# Fitting a minibinder to a winged helix-turn-helix regulator

The surface covered by this binder is a patchwork of helices and loops, where leucine, proline, methionine and tyrosine side chains lie among charged ones. It belongs to a winged helix-turn-helix transcriptional regulator from Bacteroidota.

Target sequence: MKEKEIQQVRDFNRYYTSIIGVLDQHYLNSPFSLPEGRVLFELHHHQPCSASDLIEAARMDKGYLSRVLKSFQKKGIVTRKQSKVDGRAFQLMLTLKGEKEFDKLNIASRDLVNSLLGPLSARDISALISHMNGIKSILNKTKGVKNNSDE

Starting binder, 70 residues: MVTEDDFRELMKLASEAARLADAGKEEELDKAAEKLKKRYEELMKLADEGYVRRQLRFIYVIAIDYIGPR

This is the structural model for those sequences.
């Protein structure tokens, strides 16, 4: 890959992470880490679900997710129910407390998007979403062969 | 083992470095960047799981890209 192309991608990364405020102080006030927030999101949208469903959705290691779910159970955020279809299977669900915690994160996330994109015209928002989908489509080509050099 | 408190701590270090960069406080930024790097390297030694390693690297890389070469 050419050095100029690398710098252009890095420039976009700097711009975008700044725009969406990834390093903003308000993330530091959350009682949840970013991974924990991801688990809350996936539970809200997939419940009732198995741990395997969450592993696939969030692309998490089984051991890591197990520890997060154990912590959430201890805090009263998540509960397990016996499956009516298979009496040996258990389904994960957010408790009322878990739903309230998700709602707080969801409101904050929605407010961020509205703050950033609200000034844009409907045409510009549509174009932006189209470009984002294009980025996802291209980057998904790296999934099946990607070497995780971070490890 | 890397904990959720470790993730929050690393994010706090990244945020502080970014804030110092915005403020133009170069000497303080150099110290904050060194602290961020040291903690990142310690946590990567503890991380065995691919997801955990990927998330730690994400935090570190976005911070380094934000503050620039040091």
């Amino acid at each position: 890959m050419k050095e100029k192309e690398i710098q252009q991608v890095r420039d976009f990364n700097r711009y975008y992470t700044s725009i969406i405020g990834v390093l903003d102080q308000h993330y530091l006030n959350s009682p949840f880490s970013l991974p924990e927030g991801r688990v809350l999101f996936e539970l809200h949208h997939h419940q009732p679900c198995s741990a395997s469903d969450l592993i696939e959705a969030a692309r998490m290691d089984k051991g890591y997710l197990s520890r997060v779910l154990k912590s959430f159970q201890k805090k009263g955020i998540v509960t397990r129910k016996q499956s009516k279809v298979d009496g040996r299977a258990f389904q994960l669900m957010l408790t009322l407390k878990g739903e309230k915690e998700f709602d707080k994160l969801n409101i904050a996330s929605r407010d961020l998007v509205n703050s950033l994109l609200g000034p844009l015209s409907a045409r510009d928002i549509s174009a932006l979403i189209s470009h984002m989908n294009g980025i996802k489509s291209i980057l998904n080509k790296t999934k099946g062969v990607k070497n995780n050099s971070d490890e | 083992m890397v904990t959720e408190d470790d993730f929050r701590e690393l994010m706090k270090l990244a945020s502080e470095a970014a804030r110092l960069a915005d403020a133009g406080k170069e000497e303080e930024l150099d110290k904050a960047a060194e602290k961020l790097k040291k903690r990142y390297e310690e946590l990567m030694k503890l991380a065995d799981e691919g997801y955990v390693r990927r998330q730690l690297r994400f935090i570190y890389v976005i911070a380094i890209d934000y503050i620039g070469p040091r």

Every structure here is predicted, and every outcome reflects a computed interface score rather than a measurement. Each variant is built on the best design so far, called the template. Target residues are marked as such; all others are the binder's.

## F7L+F58R

What happens when phenylalanines in helices 1 and 3 become leucine and arginine?

Result: The variant is far inferior by the score and cannot be reliably placed on the target. Phe7 lies against target Pro35 and Tyr64 in the template, while Phe58 only grazes target Val22. Losing ring packing or putting charge beside valine could each hurt.

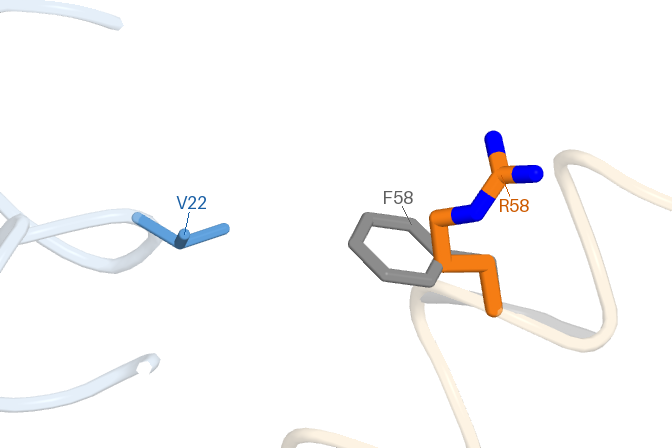
F58R near target Val22, overlaid on the template's pose, with the old side chain gray, the new orange and target residues blue. Only one of the repeated predictions is pictured each time, with dashes for its possible hydrogen bonds; the text counts only contacts that most of the models share.

## R8N+A18F+Y66D

Can helix 1 take asparagine and phenylalanine while helix 3 takes aspartate?

Result: The modelled interaction gets much weaker, with no dependable pose. Asparagine cannot reproduce Arg8's salt bridge to target Glu36. Ala18 and Tyr66 both touch target Leu23 in the template, so bulk or charge there may also interfere.

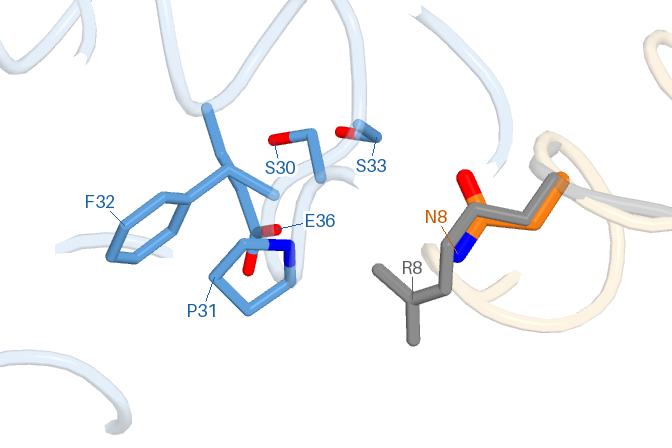
R8N overlaid on the template's pose, near target Pro31, Ser33 and Glu36.

## E4A+E49Y

How much does it matter if glutamates in helix 1 and a loop become alanine and tyrosine?

Result: The score is essentially unchanged, and the template stays. Ala4 gives up hydrogen bonds to target Ser33 and Tyr64 but removes a negative charge beside target Glu36. Tyr49 packs against target Arg67, whose salt bridge passes from Glu49 to Asp48. Gains and losses may cancel.

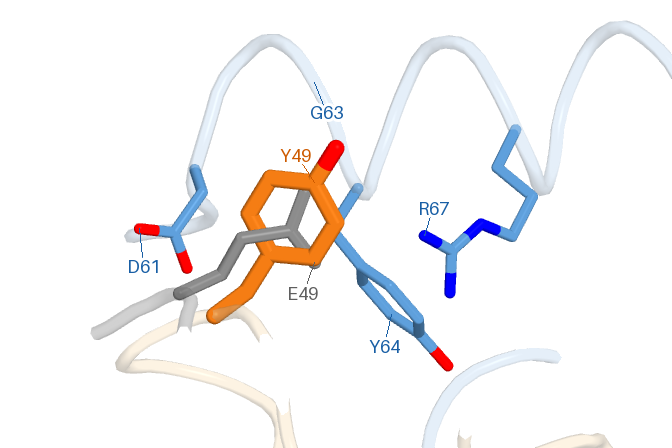
E49Y beside target Asp61, Gly63, Tyr64 and Arg67.

## F7M+R54Q+Y66E

What about methionine in helix 1, with glutamine and glutamate in helix 3?

Result: By the score this is far inferior, and its placement is uncertain. The substitutions remove the rings of Phe7 and Tyr66, plus Arg54, which hydrogen-bonds to the backbone of target Arg59. Lost aromatic packing is a plausible cause.

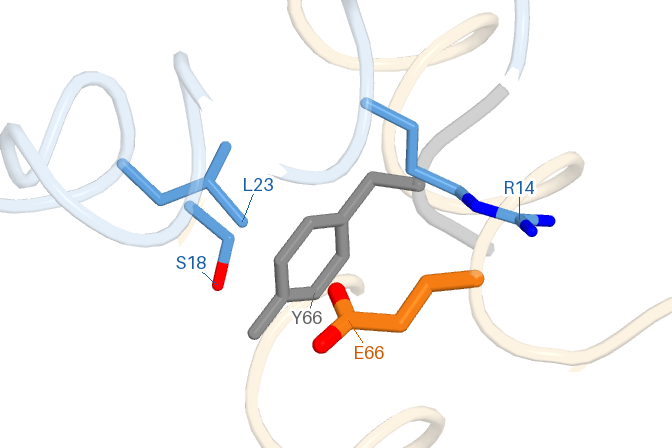
Y66E near target Arg14, Ser18 and Leu23.

## M44F+R54Y+R57K

Suppose helix 2 gains phenylalanine and two helix 3 arginines become tyrosine and lysine: what follows?

Result: The modelled interaction gets weaker, and no trustworthy pose emerges. In the template, Met44 has no lasting target contact and Arg57 only brushes the target's tail. That leaves Arg54's hydrogen bond as a suspect, but the contacts settle little.

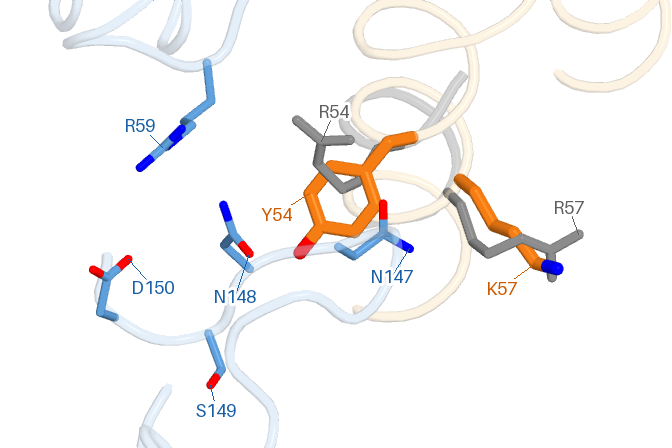
R54Y and R57K near target Arg59, Ser149 and Asp150.

## M1N+M11E+Y51F

What if methionines at the N-terminus and in helix 1 turn polar while a helix 3 tyrosine loses its hydroxyl?

Result: This variant is superior by the score and becomes the template. Glu11 keeps methionine's contact with target Leu34, adds a hydrogen bond to that residue's backbone and touches target Ser33. Phe51 preserves packing against target Pro35, Met60 and Tyr64, while Asn1 loosens contact with target Arg67. A carboxylate suits a backbone amide, so Glu11 may contribute, although it is not tested alone.

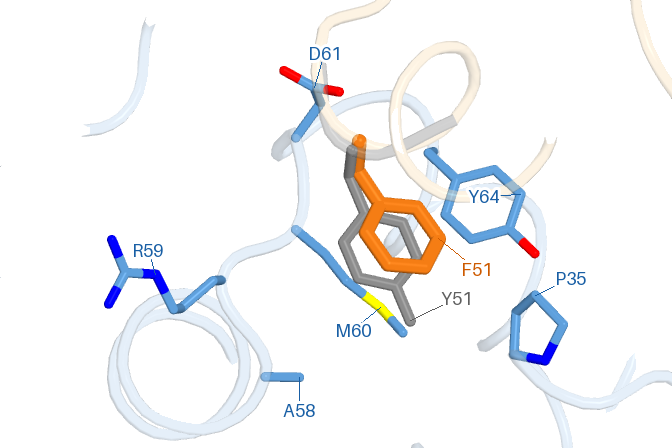
Y51F among target Pro35, Met60, Asp61 and Tyr64.

## R8Q+F51M

Can glutamine stand in for arginine in helix 1, and methionine for phenylalanine in helix 3?

Result: The modelled interaction becomes far weaker, leaving no reliable pose. Glutamine lacks the charge that pairs Arg8 with target Glu36, and flexible methionine may fill Phe51's site less well than a flat ring.

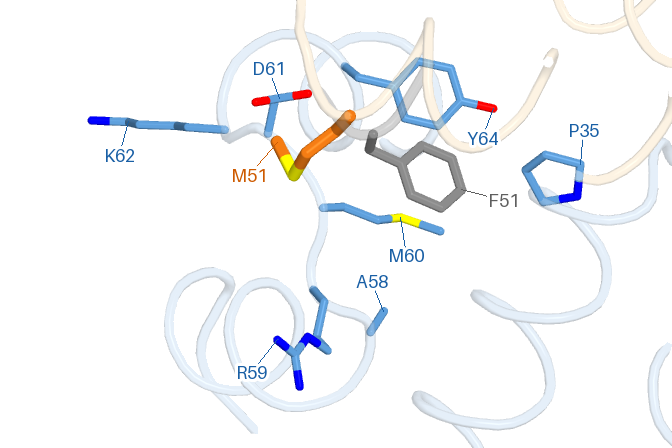
F51M overlaid on the template's pose, near target Pro35, Met60 and Tyr64.

## R8P+F51M

How does the same methionine fare alongside proline at position 8?

Result: The variant is again far inferior by the score, its position unresolved. Proline cannot form Arg8's salt bridge and may distort helix 1. Since both F51M variants also replace Arg8, methionine's own effect remains unknown.

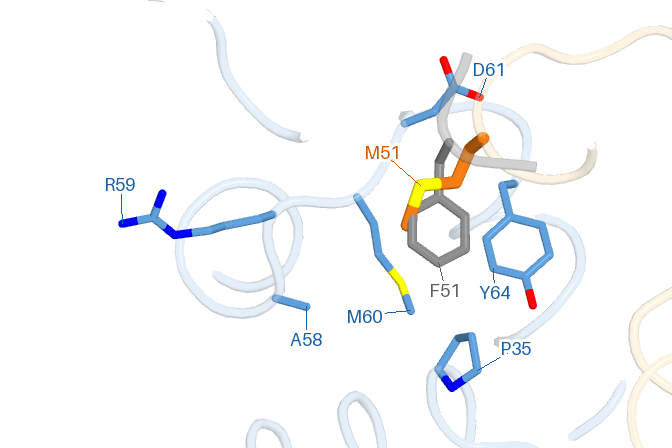
F51M beside target Pro35, Met60, Asp61 and Tyr64.

## R8Y+S15N

What do tyrosine and asparagine, two turns apart on helix 1, bring?

Result: They give a much weaker modelled interaction and no convincing pose. In the template, Ser15 hydrogen-bonds to the backbone of target Leu23 and Gln25, which asparagine might disturb. Tyrosine, meanwhile, offers target Glu36 no positive charge.

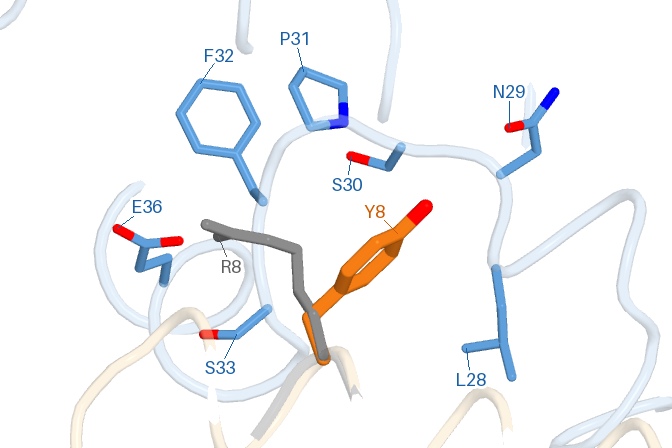
R8Y overlaid on the template's pose, near target Pro31, Phe32, Ser33 and Glu36.

## N1L+E4V

How does the binder respond to nonpolar side chains at its N-terminus and early in helix 1?

Result: The modelled interaction gets stronger, and both substitutions carry forward. Val4 trades glutamate's hydrogen bonds for packing against target Val68, probably also easing repulsion from target Glu36. Leu1 rests against target Arg67, which gains a hydrogen bond with Val2's backbone.

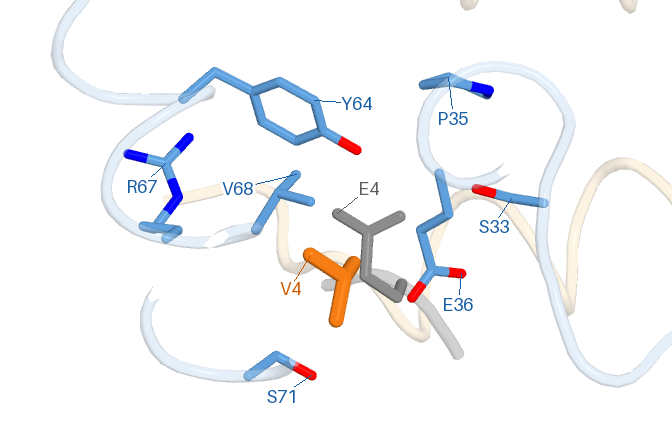
E4V near target Glu36, Tyr64 and Val68.

## S15R+G50P

What comes of a long arginine in helix 1 and a rigid proline at the start of helix 3?

Result: Superior by the score, this becomes the template. Where serine bonds to the backbone of target Leu23, Arg15 lies against that residue and bonds to the backbone of target Val22. Pro50 loses glycine's backbone hydrogen bond to target Asp61, but proline often suits a helix's first turn. Either substitution could supply the gain.

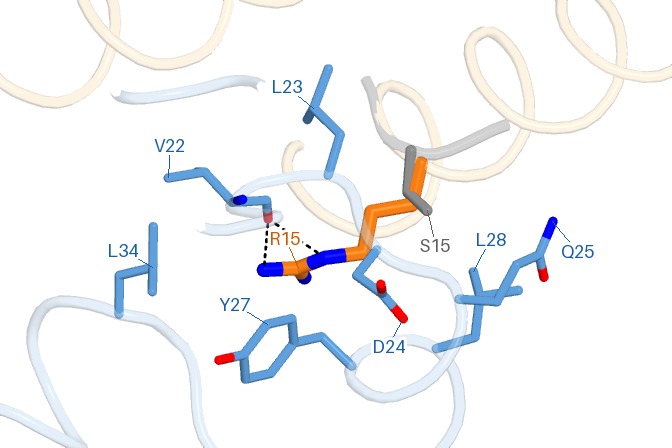
S15R beside target Val22, Leu23, Asp24 and Gln25.

## E16R+E49Q+F51Y

What if glutamates in helix 1 and the loop become arginine and glutamine, and tyrosine returns to position 51?

Result: The modelled interaction weakens greatly. Gln49 reduces the salt bridge with target Arg67 to a hydrogen bond and loses the bond to the backbone of target Tyr64. Tyr51 keeps the ring's contacts, Gln55 leaves target Pro35, and position 16 still has no steady partner. The lost charge at 49 may matter, though E4A+E49Y tolerates that loss with Asp48 stepping in.

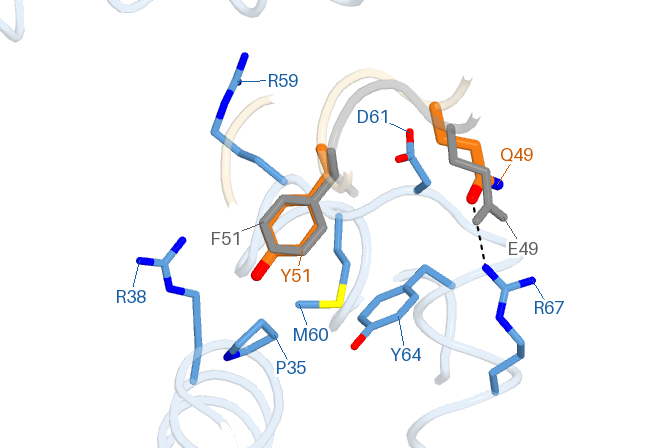
F51Y and E49Q near target Pro35, Asp61, Tyr64 and Arg67.

## L1N+F58W+D65E

How do a larger ring and a longer acid in helix 3 fare, with asparagine back at the N-terminus?

Result: The modelled interaction strengthens, and all three enter the template. Trp58 reaches target Val22 and Leu34, where phenylalanine makes no steady contact. Glu65 forms salt bridges with target Arg10 and Arg14, whereas aspartate only packs against the latter. Asn1, like leucine, touches target Arg67. Extra reach in helix 3 is a likely explanation.

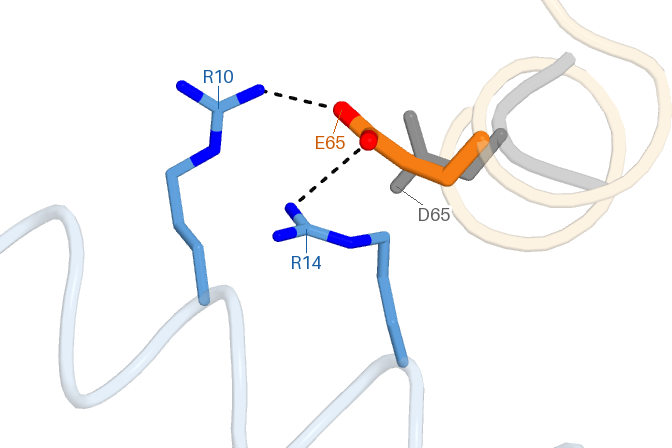
D65E with target Arg10 and Arg14.

## E11M+V52S

What follows from restoring methionine in helix 1 and placing serine in helix 3?

Result: The score marks this pair as far inferior. Met11 loses the hydrogen bond to the backbone of target Leu34 and merely skims the nearby nonpolar residues. Ser52 keeps its backbone bond to target Asp61 but lacks valine's packing against target Tyr64. Both losses may count.

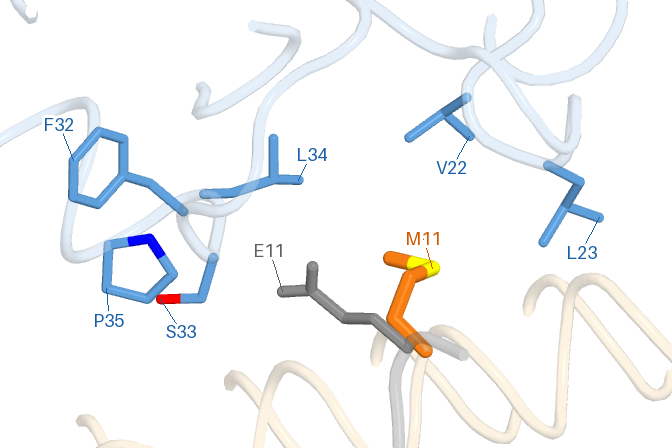
E11M near target Val22, Leu23, Ser33 and Leu34.

## R19K+R54V

Can arginines in helices 1 and 3 give way to lysine and valine?

Result: The modelled interaction gets far weaker. Lys19 drops the contact with target Gln25, and Val54 loses a glancing one with target Arg59. Arg15 also loses its hold on target Val22, Leu23 and Asp24, so part of the cost may be indirect.

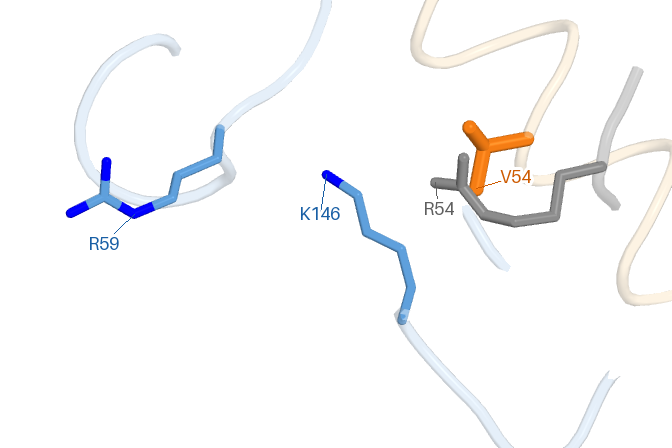
R54V with target Arg59 and Lys146.

## F7M+R8Q+A14L

What do methionine, glutamine and leucine do together in helix 1?

Result: The variant is inferior by the score. Met7 retains packing against target Pro35 and Tyr64, and Leu14 meets target Leu23 more fully than alanine. However, Gln8 exchanges the salt bridge to target Glu36 for a hydrogen bond, and Arg15 loses its bonds to target Val22 and Asp24. These polar losses seem to outweigh the added packing.

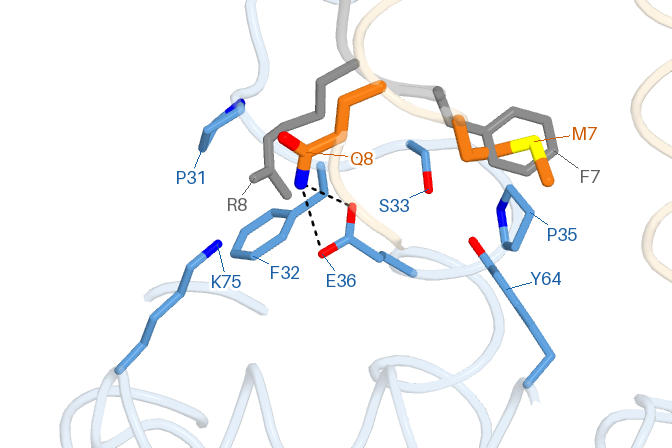
R8Q and F7M near target Ser33, Pro35, Glu36 and Tyr64.

## V2W+P50H

What is the effect of tryptophan in the N-terminal loop and histidine at the head of helix 3?

Result: A much weaker modelled interaction follows. Trp2 adds packing against target Tyr64 and Arg67, but His50 loses proline's light touch on target Asp61. Arg8's salt bridge and Arg15's bond to target Asp24 also disappear, suggesting that the binder sits differently.

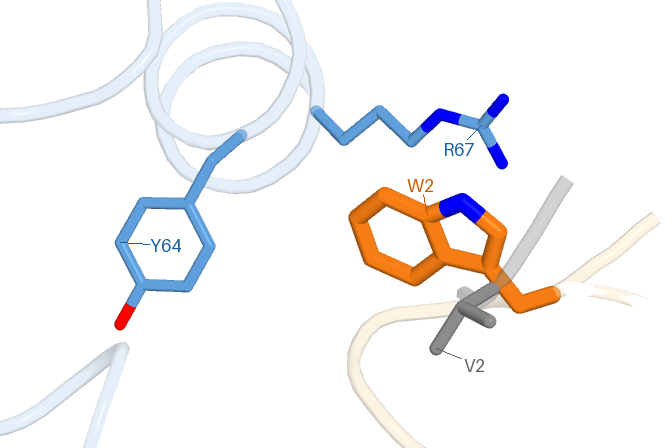
V2W beside target Tyr64 and Arg67.

## V4E+E65D

What happens when positions 4 and 65 return to their starting acids?

Result: This variant is far inferior by the score. Asp65 keeps both salt bridges, so suspicion falls on Glu4. It regains hydrogen bonds to target Ser33 and Tyr64, but leaves target Val68 and puts like charge beside target Glu36. Val2's backbone bond to target Arg67 is lost too.

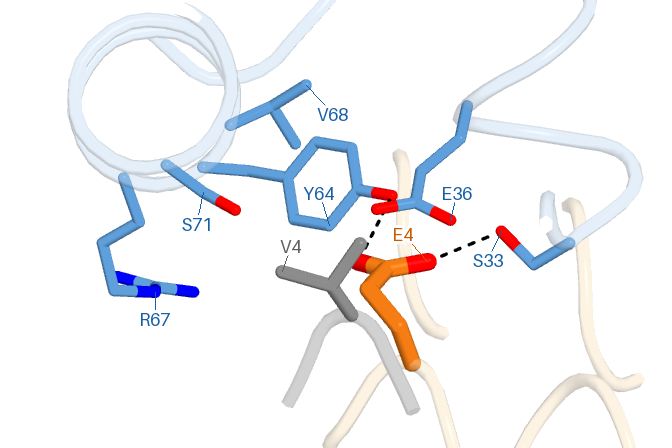
V4E among target Ser33, Glu36, Tyr64 and Val68.

## E49R+F51W

How about reversing the loop's charge at 49 and enlarging the helix 3 ring at 51?

Result: The modelled interaction gets much weaker. Arg49 pairs with target Asp61 but abandons glutamate's bonds to target Tyr64 and Arg67. Trp51 still packs in the same site, yet the backbone bonds from positions 51 and 52 to target Asp61 vanish, perhaps because the larger ring displaces the helix.

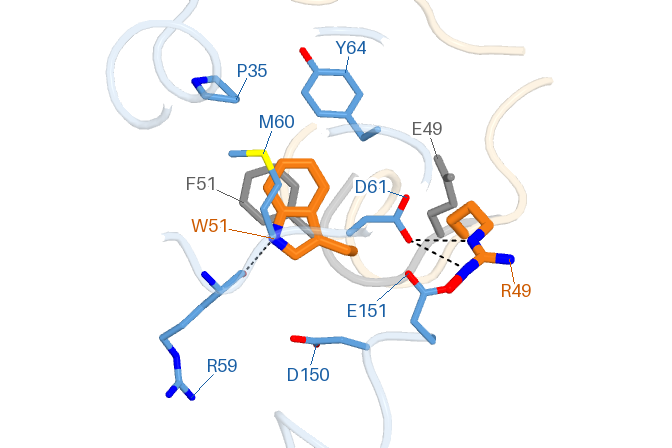
F51W and E49R near target Pro35, Arg59, Met60, Asp61 and Tyr64.

## The final design: M1N+E4V+M11E+S15R+G50P+Y51F+F58W+D65E

The best design is the template established by L1N+F58W+D65E. It is far superior to the start by the score, and its interface is predicted with confidence.

Final sequence: NVTVDDFRELEKLAREAARLADAGKEEELDKAAEKLKKRYEELMKLADEPFVRRQLRWIYVIAIEYIGPR

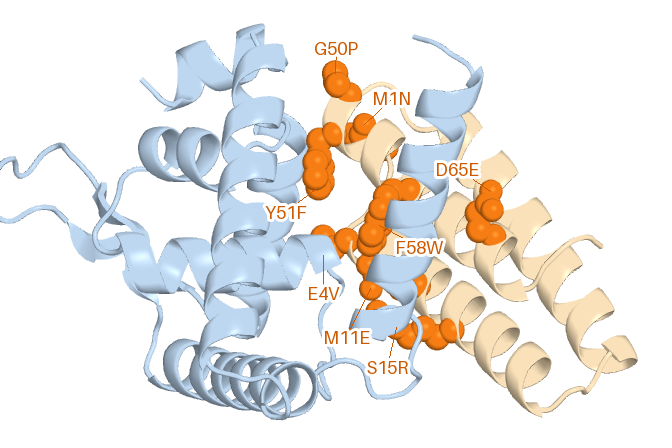
The final complex, with the target pale blue, the binder pale orange and side chains that differ from the start as orange spheres.

## What this target wants from a binder

Because substitutions always come in groups here, preferences at single positions are inferences. The predictions favor a nonpolar center: phenylalanines at 7 and 51 against target Pro35 and Tyr64, with Val52 alongside. They also favor a small, uncharged residue at 4 near target Glu36 and Val68, and a large ring at 58 reaching target Val22 and Leu34. Ala18, Ile62 and Tyr66 cover target Leu23.

Around this packing, the favored charges complement the target: arginine at 8 for target Glu36, glutamate at 49 for target Arg67, and an acid at 65 for target Arg10 and Arg14. Glu11 and Arg15 supply hydrogen bonds to the target's backbone.

The predictions argue against replacing Arg8, putting acids at 4 or 66, or disturbing the backbone bonds from positions 51 and 52 to target Asp61. They also disfavor extra bulk when its packing comes at the expense of established salt bridges and hydrogen bonds.